# Side-chain edits to a minibinder against a putative tick AMP-dependent CoA ligase

The target was a putative AMP-dependent CoA ligase from hard ticks (Ixodidae), possibly a single domain of the protein. The binder was a helical design of 71 residues.

Target sequence: MFYVVDRMKEMIKCMDQQVAPAELEDLLLKHEAVKEVSVAGVPHPEHGEAARAFVVLFNGSSGDESLKTRLLKLVADESSPHKHLHGGLEFVPSIPKSDTGKNLRRALRDAFVKNSVQR

Starting binder sequence: MSEEARSHVEWILRRYRRDPKASLGPIARFFDEEILERLASQLPEGEERREVAEIIRDFREYVREERRRRQ

The two are predicted to dock like this:
């Protein structure tokens, strides 16, 4: 099994086990509706940290609860429990990128936390 | 305060109470000073609000020290 592990600080620690964001991103990219995805760790009340997916859909695909459920199940069916999306999944218009084109997973996590506090 | 904001406060306090110094790295991974201040302002006067204020003071020192180590 080949997985690109970018950096240790990008690893997600869920249920005291390491989760590589790229592994979950690759699984989600298998779905025909998914144009782009980034997975980031978010704080989780029970597990400490958990994976959350931020998904960009192709035009013509609807980001409804049915699709969300199917994507969550896709990950759950293909991975061990600590790799499940316990942090959830949301549809976003775009994935923030650095000046060099890298996914800014920290920016996604920061936005998630800020939005949850502002409401 | 929202359910999500309450959950963040509980996450923060659980870690801080267990080991105040060791908690600051994990807290800084997910929260910045602005978010911590906002959470504090949403708490009613009482023990939790005072604890979060204490955390914010410790957090400011932690961030200053991390900044010195990097540059």

The site on the target comprised a helical face running from Arg106 to Val117, the strand and loop residues from Gly41 to Glu49, and Lys9 and Met11. All structures and binding outcomes described here were computed, and none was measured. Each variant was built on the best design so far, the incumbent, and compared with it. The starting design could not be placed reliably on the target.

## 1. Position 32

Threonine in place of the binder's Asp32 gave a large predicted gain, and the variant became the incumbent. The binder now had a defined pose, although Thr32, in a loop, only grazed the target's Arg106 and Asp110. Removing a negative charge near Asp110 may have mattered more than any new contact.

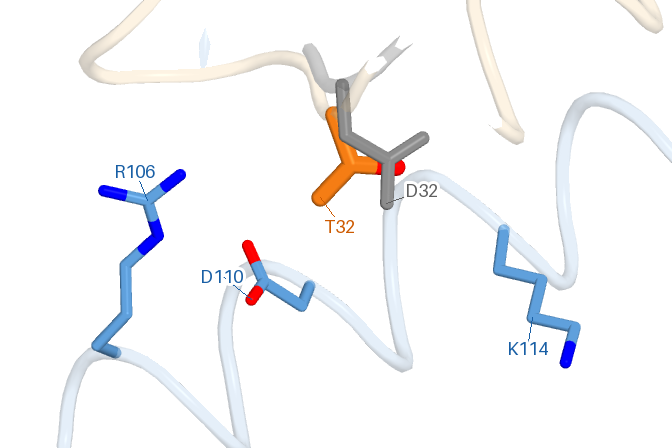
Threonine in place of Asp32 near the target's Arg106, Asp110 and Lys114, with the old side chain gray, the new one orange and target residues blue. In every panel, a dashed line is a polar contact in that particular model; the text goes by what most predictions agree on, which may be fewer bonds.

## 2. Position 31

With leucine in place of the binder's Phe31, the variant was expected to be a much weaker binder. The phenyl ring had rested against the target's Pro43 and Val113, whereas the leucine variant had no reliable pose. This nonpolar patch seemed to need a flat ring more than hydrophobicity alone.

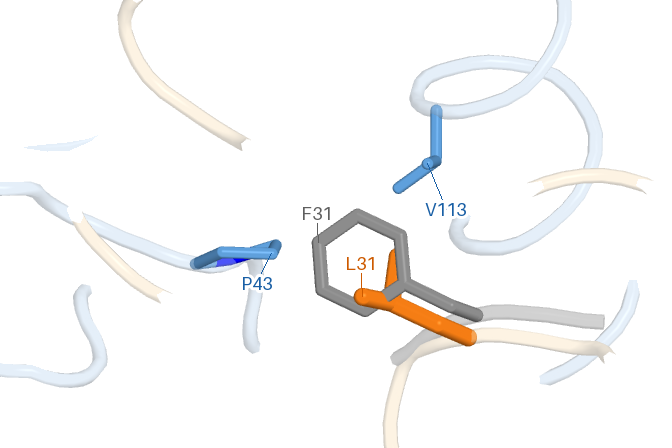
Leucine in place of Phe31, with the target's Pro43 and Val113.

## 3. Positions 14 and 15

Tryptophan in place of Arg14 and threonine in place of Arg15, both in the binder's first helix, brought a large predicted loss. The arginines had only brushed the target's Pro45 and Gly48, respectively, yet the variant could not be placed with confidence. Such light contacts did not explain the result, and neither edit was tested alone.

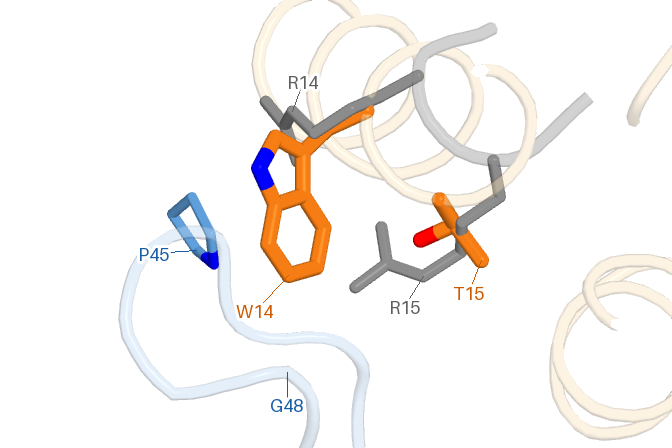
Tryptophan in place of Arg14 and threonine in place of Arg15, with the target's Pro45 and Gly48.

## 4. Positions 4 and 15

The binder's first helix received aspartate in place of Glu4 and glutamate in place of Arg15, and the result was a predicted loss. Asp4 still lay against the target's Ser116 but lacked the salt bridge to its Arg119, plausibly because aspartate is shorter. Glu15 made no persistent contact, while the binder's Arg14 gained a hydrogen bond to the backbone of the target's Pro45. Either edit could have been responsible.

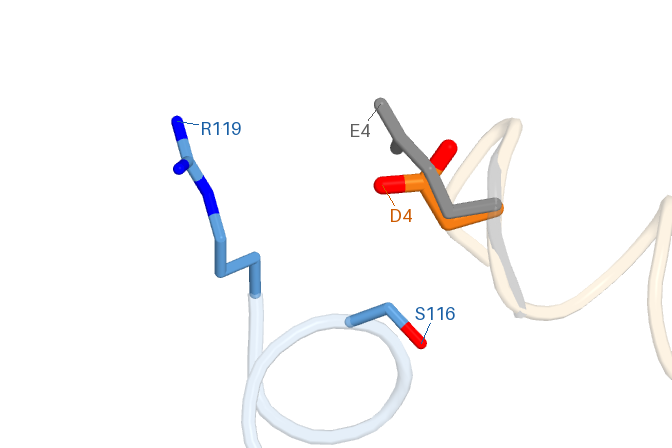
Aspartate in place of Glu4, with the target's Ser116 and Arg119.

## 5. Position 5

Glutamate in place of Ala5, in the binder's first helix, produced a large predicted loss. Alanine had made glancing contact with the target's Ser116 and Val117, and with glutamate no dependable pose remained. A long, charged side chain may have fitted poorly so close to the target helix.

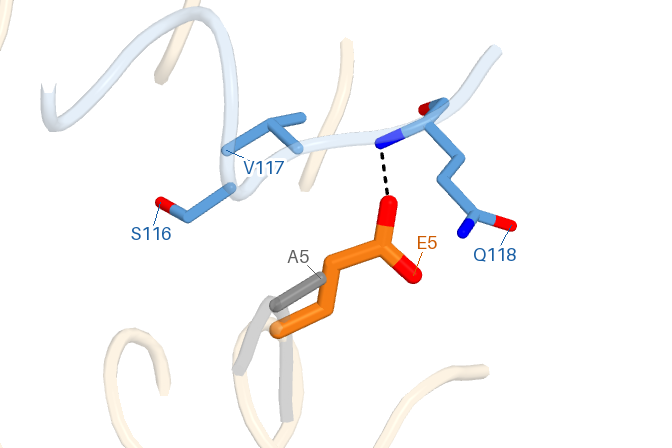
Glutamate in place of Ala5, with the target's Ser116, Val117 and Gln118.

## 6. Position 38

A variant with glycine in place of Arg38, in the binder's third helix, was expected to be a weaker binder. Arginine had packed against the target's Val117 and Gln118, whereas glycine scarcely reached Val117. Lost packing was a likely cause, perhaps compounded by glycine's tendency to destabilize helices.

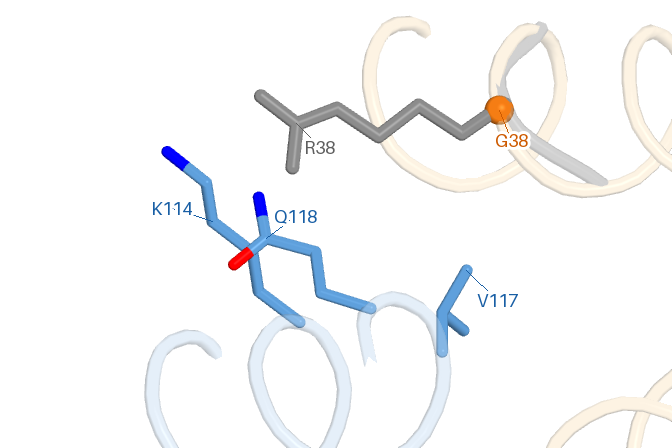
Glycine in place of Arg38, with the target's Lys114, Val117 and Gln118.

## 7. Position 31

Tyrosine in place of the binder's Phe31 yielded a predicted gain and was carried forward. The ring stayed against the target's Pro43 and Val113, consistent with an aromatic preference. Elsewhere, the binder's His8 gained packing on the target's Val117, and its Ser2 a hydrogen bond to the backbone of the target's Arg119. The added hydroxyl had no evident partner, so the benefit may have come from a small shift in seating.

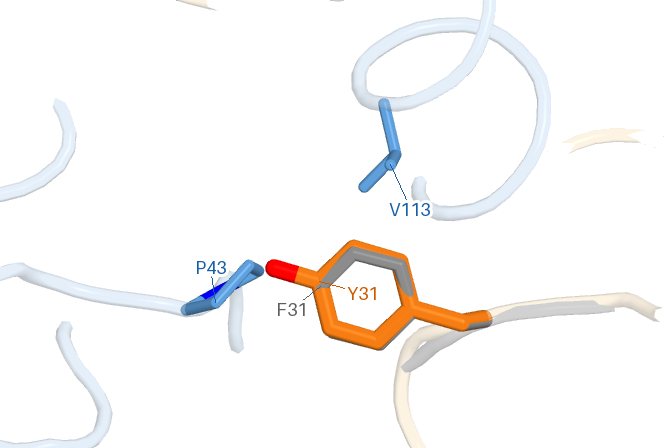
Tyrosine in place of Phe31, with the target's Pro43 and Val113.

## 8. Position 35

A large predicted loss followed from phenylalanine in place of Ile35, in the binder's third helix. Isoleucine had sat against the target's Val113 and Lys114, but the variant's placement was uncertain. The rigid ring was probably too bulky for the space between the helices.

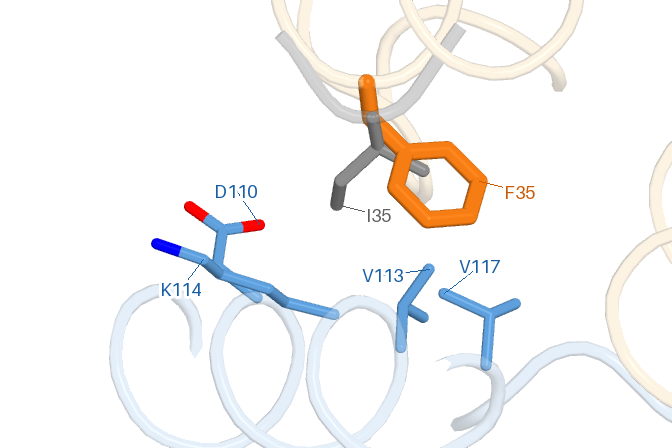
Phenylalanine in place of Ile35, with the target's Asp110, Val113, Lys114 and Val117.

## 9. Position 30

With histidine in place of Phe30, in the binder's second helix, the design was expected to be a far weaker binder. Histidine retained packing on the target's Val42, Pro43 and Glu49 and added a hydrogen bond to Glu49, but it lost the contact with Arg109. The new bond apparently could not compensate for a smaller, more polar ring.

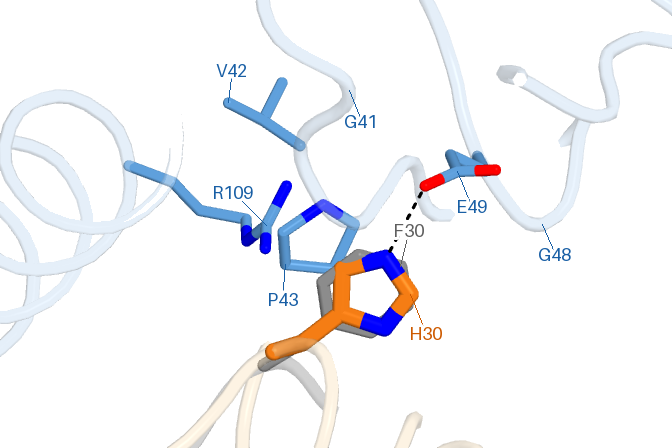
Histidine in place of Phe30, with the target's Val42, Pro43, Glu49 and Arg109.

## 10. Positions 8 and 38

Phenylalanine in place of the binder's His8, together with glutamate in place of its Arg38, gave a predicted loss. Phe8 packed more broadly, adding the target's Pro43, but could not keep histidine's hydrogen bond to the target's Ser116. Glu38 removed a like-charge approach to the target's Lys114 and stayed on Val117, but no longer reached Gln118. The binder's Ser2 also switched its hydrogen bond from the backbone of the target's Arg119 to that of Ser116. The two edits' effects could not be separated.

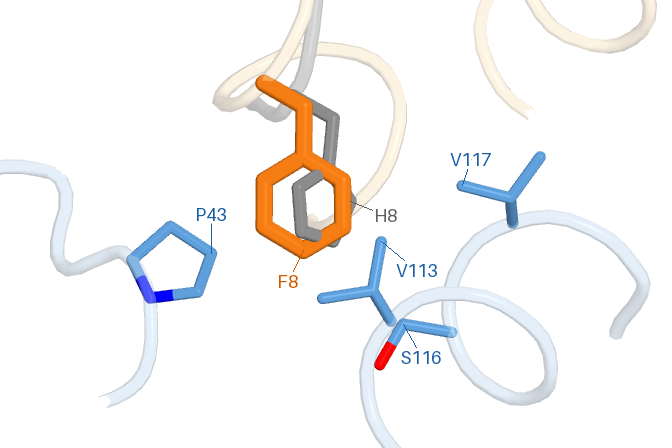
Phenylalanine in place of His8, with the target's Pro43, Val113, Ser116 and Val117.

## 11. Position 29

Asparagine in place of Arg29, in the binder's second helix, caused a large predicted loss. Arginine had formed a salt bridge with the target's Glu49 and hydrogen bonds to the backbone of its Lys9 and Met11. Asparagine kept only a main-chain hydrogen bond to the target's Arg109. Arginine's reach and charge seemed well worth the cost of lying near that positive residue.

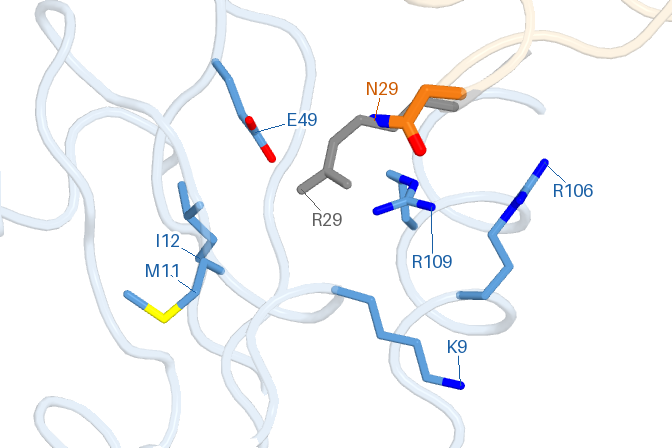
Asparagine in place of Arg29, with the target's Lys9, Met11, Glu49, Arg106 and Arg109.

## 12. Positions 8 and 38

Aspartate in place of the binder's His8 was combined with glutamate in place of its Arg38, for a large predicted loss. No trustworthy pose remained. This variant differed from variant 10 only at position 8, so aspartate was less well tolerated than phenylalanine in that setting. A short, charged group presumably suited the target's nonpolar Val113 and Val117 poorly.

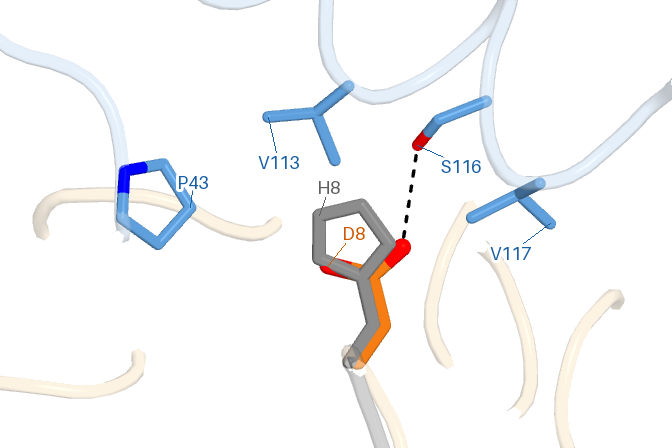
Aspartate in place of His8, with the target's Pro43, Val113, Ser116 and Val117.

## 13. Position 26

Arginine in place of Pro26, in the binder's second helix, left predicted binding essentially unchanged, and the edit was not kept. Proline had made no lasting contact, whereas arginine formed a salt bridge with the target's Glu49. That carboxylate was already paired with the binder's Arg29 in the incumbent, so another partner may have added little.

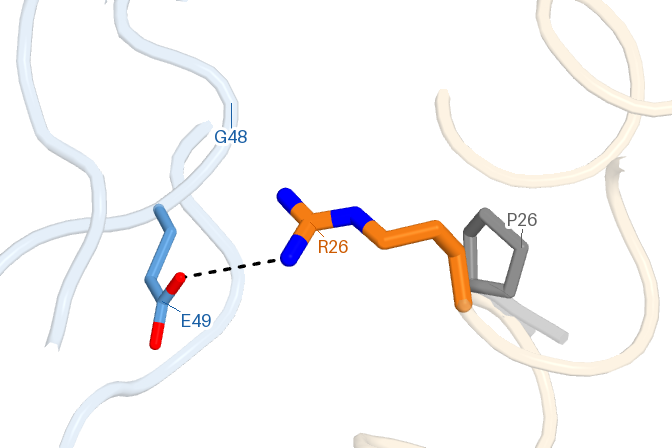
Arginine in place of Pro26, with the target's Gly48 and Glu49.

## 14. Positions 14 and 35

With lysine in place of the binder's Arg14 and valine in place of its Ile35, the variant was expected to be a stronger binder and became the incumbent. Lys14 gave up a faint contact with the target's Pro45. Val35 stayed on the target's Lys114 and exchanged Val113 for Val117, while the binder's Glu34 gained packing on Lys114 and its Ser2 lost the bond to the target's Arg119. The smaller valine may have let the third helix settle better, but neither edit could be credited alone.

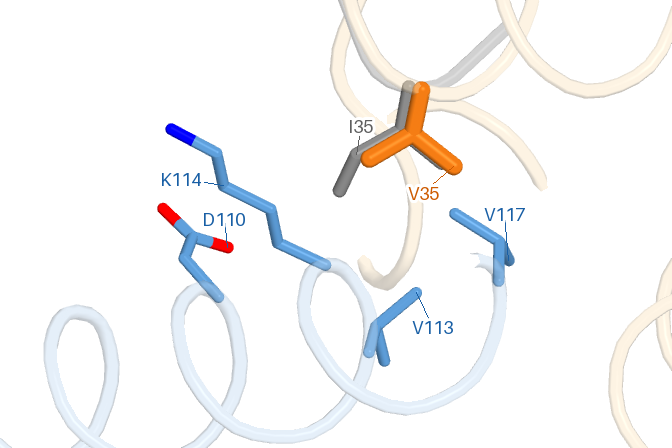
Valine in place of Ile35, with the target's Asp110, Val113, Lys114 and Val117.

## 15. Positions 8 and 29

Tyrosine in place of the binder's His8 and histidine in place of its Arg29 led to a large predicted loss. Tyr8 preserved a hydrogen bond to the target's Ser116 and packed more widely. His29 lay against the target's Arg109 but lost the links to Lys9, Met11 and Glu49, and the binder's Trp11 lost its hold on the target's Pro43 and Gly48. The resemblance to variant 11 pointed toward position 29, although tyrosine may have contributed.

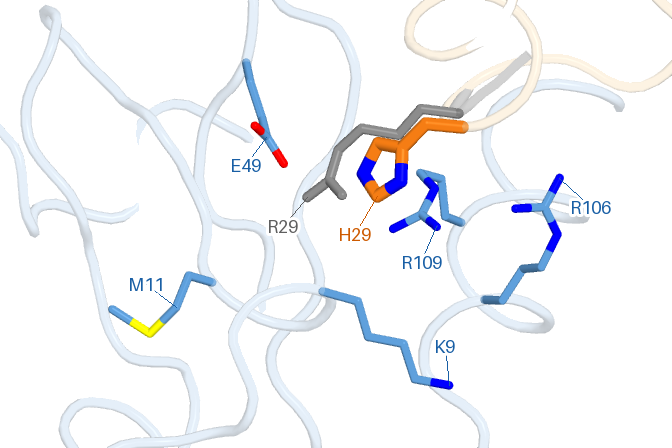
Histidine in place of Arg29, with the target's Lys9, Met11, Glu49, Arg106 and Arg109.

## 16. Position 30

Proline in place of the binder's Phe30 resulted in a large predicted loss. Phenylalanine had packed among the target's Val42, Pro43, Glu49 and Arg109, and the variant had no convincing pose. Proline probably left this space unfilled and may also have distorted the second helix.

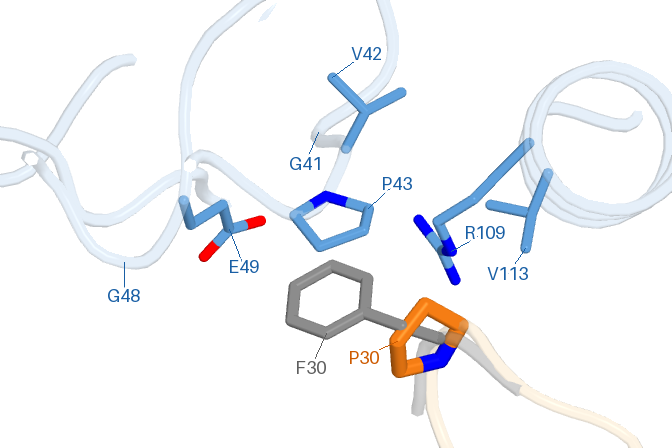
Proline in place of Phe30, laid onto the earlier design's pose, with the target's Val42, Pro43, Glu49 and Arg109.

## 17. Position 11

Given tyrosine in place of Trp11, in its first helix, the design was expected to be a much weaker binder. Tyrosine packed on the target's Pro43, Pro45 and Gly48 but lacked tryptophan's hydrogen bond to the Gly48 backbone. The binder's Lys14 gained a bond to the backbone of the target's Pro45, while its Glu34 lost packing on the target's Lys114. The indole's shape and well-placed NH group appeared hard to replace.

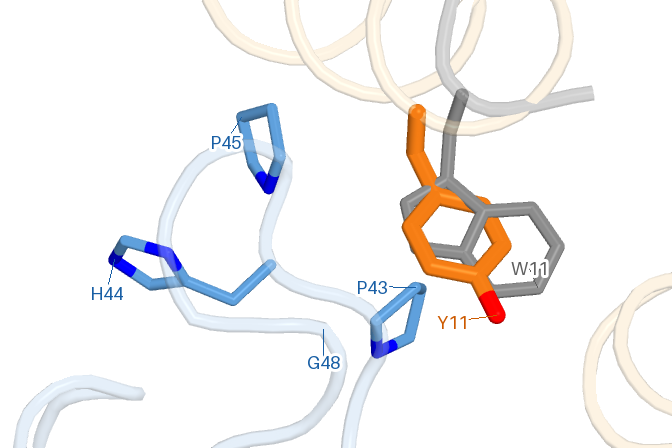
Tyrosine in place of Trp11, with the target's Pro43, His44, Pro45 and Gly48.

## The best design and what the predictions favored

The best design was variant 14, which carried Lys14, Tyr31, Thr32 and Val35. It had a confidently modelled interface and a large predicted gain over the start.

Final binder sequence: MSEEARSHVEWILKRYRRDPKASLGPIARFYTEEVLERLASQLPEGEERREVAEIIRDFREYVREERRRRQ

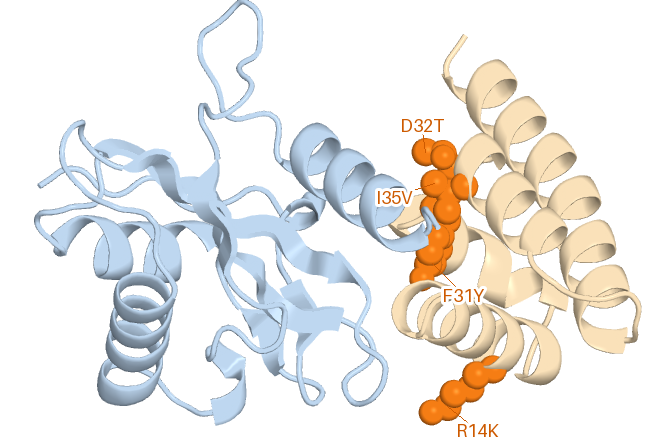
The final complex, with the target pale blue, the binder pale orange and the side chains that differ from the start as orange spheres.

The predictions favored aromatic binder residues around the target's Pro43: tryptophan at 11, which also bonded to the target's Gly48 backbone, phenylalanine at 30, and tyrosine at 31. They favored arginine at binder position 29, long enough to engage the target's Glu49 and the backbone of Lys9 and Met11.

Along the target helix, the preferred binder had alanine at 5, neutral threonine at 32, a compact aliphatic residue at 35 and a long side chain at 38. Its His8 combined packing with a hydrogen bond to the target's Ser116, although it was never edited alone. The binder's Glu34 paired with the target's Lys114, and its Leu39 and Gln42 engaged the target's Val117, but these positions went untested.

The predictions argued against acidic residues at binder positions 5, 8 and 32, a bulky ring at 35, glycine at 38, and smaller replacements at 11, 29, 30 or 31. An added hydrogen bond or salt bridge was not enough in itself to yield a predicted gain.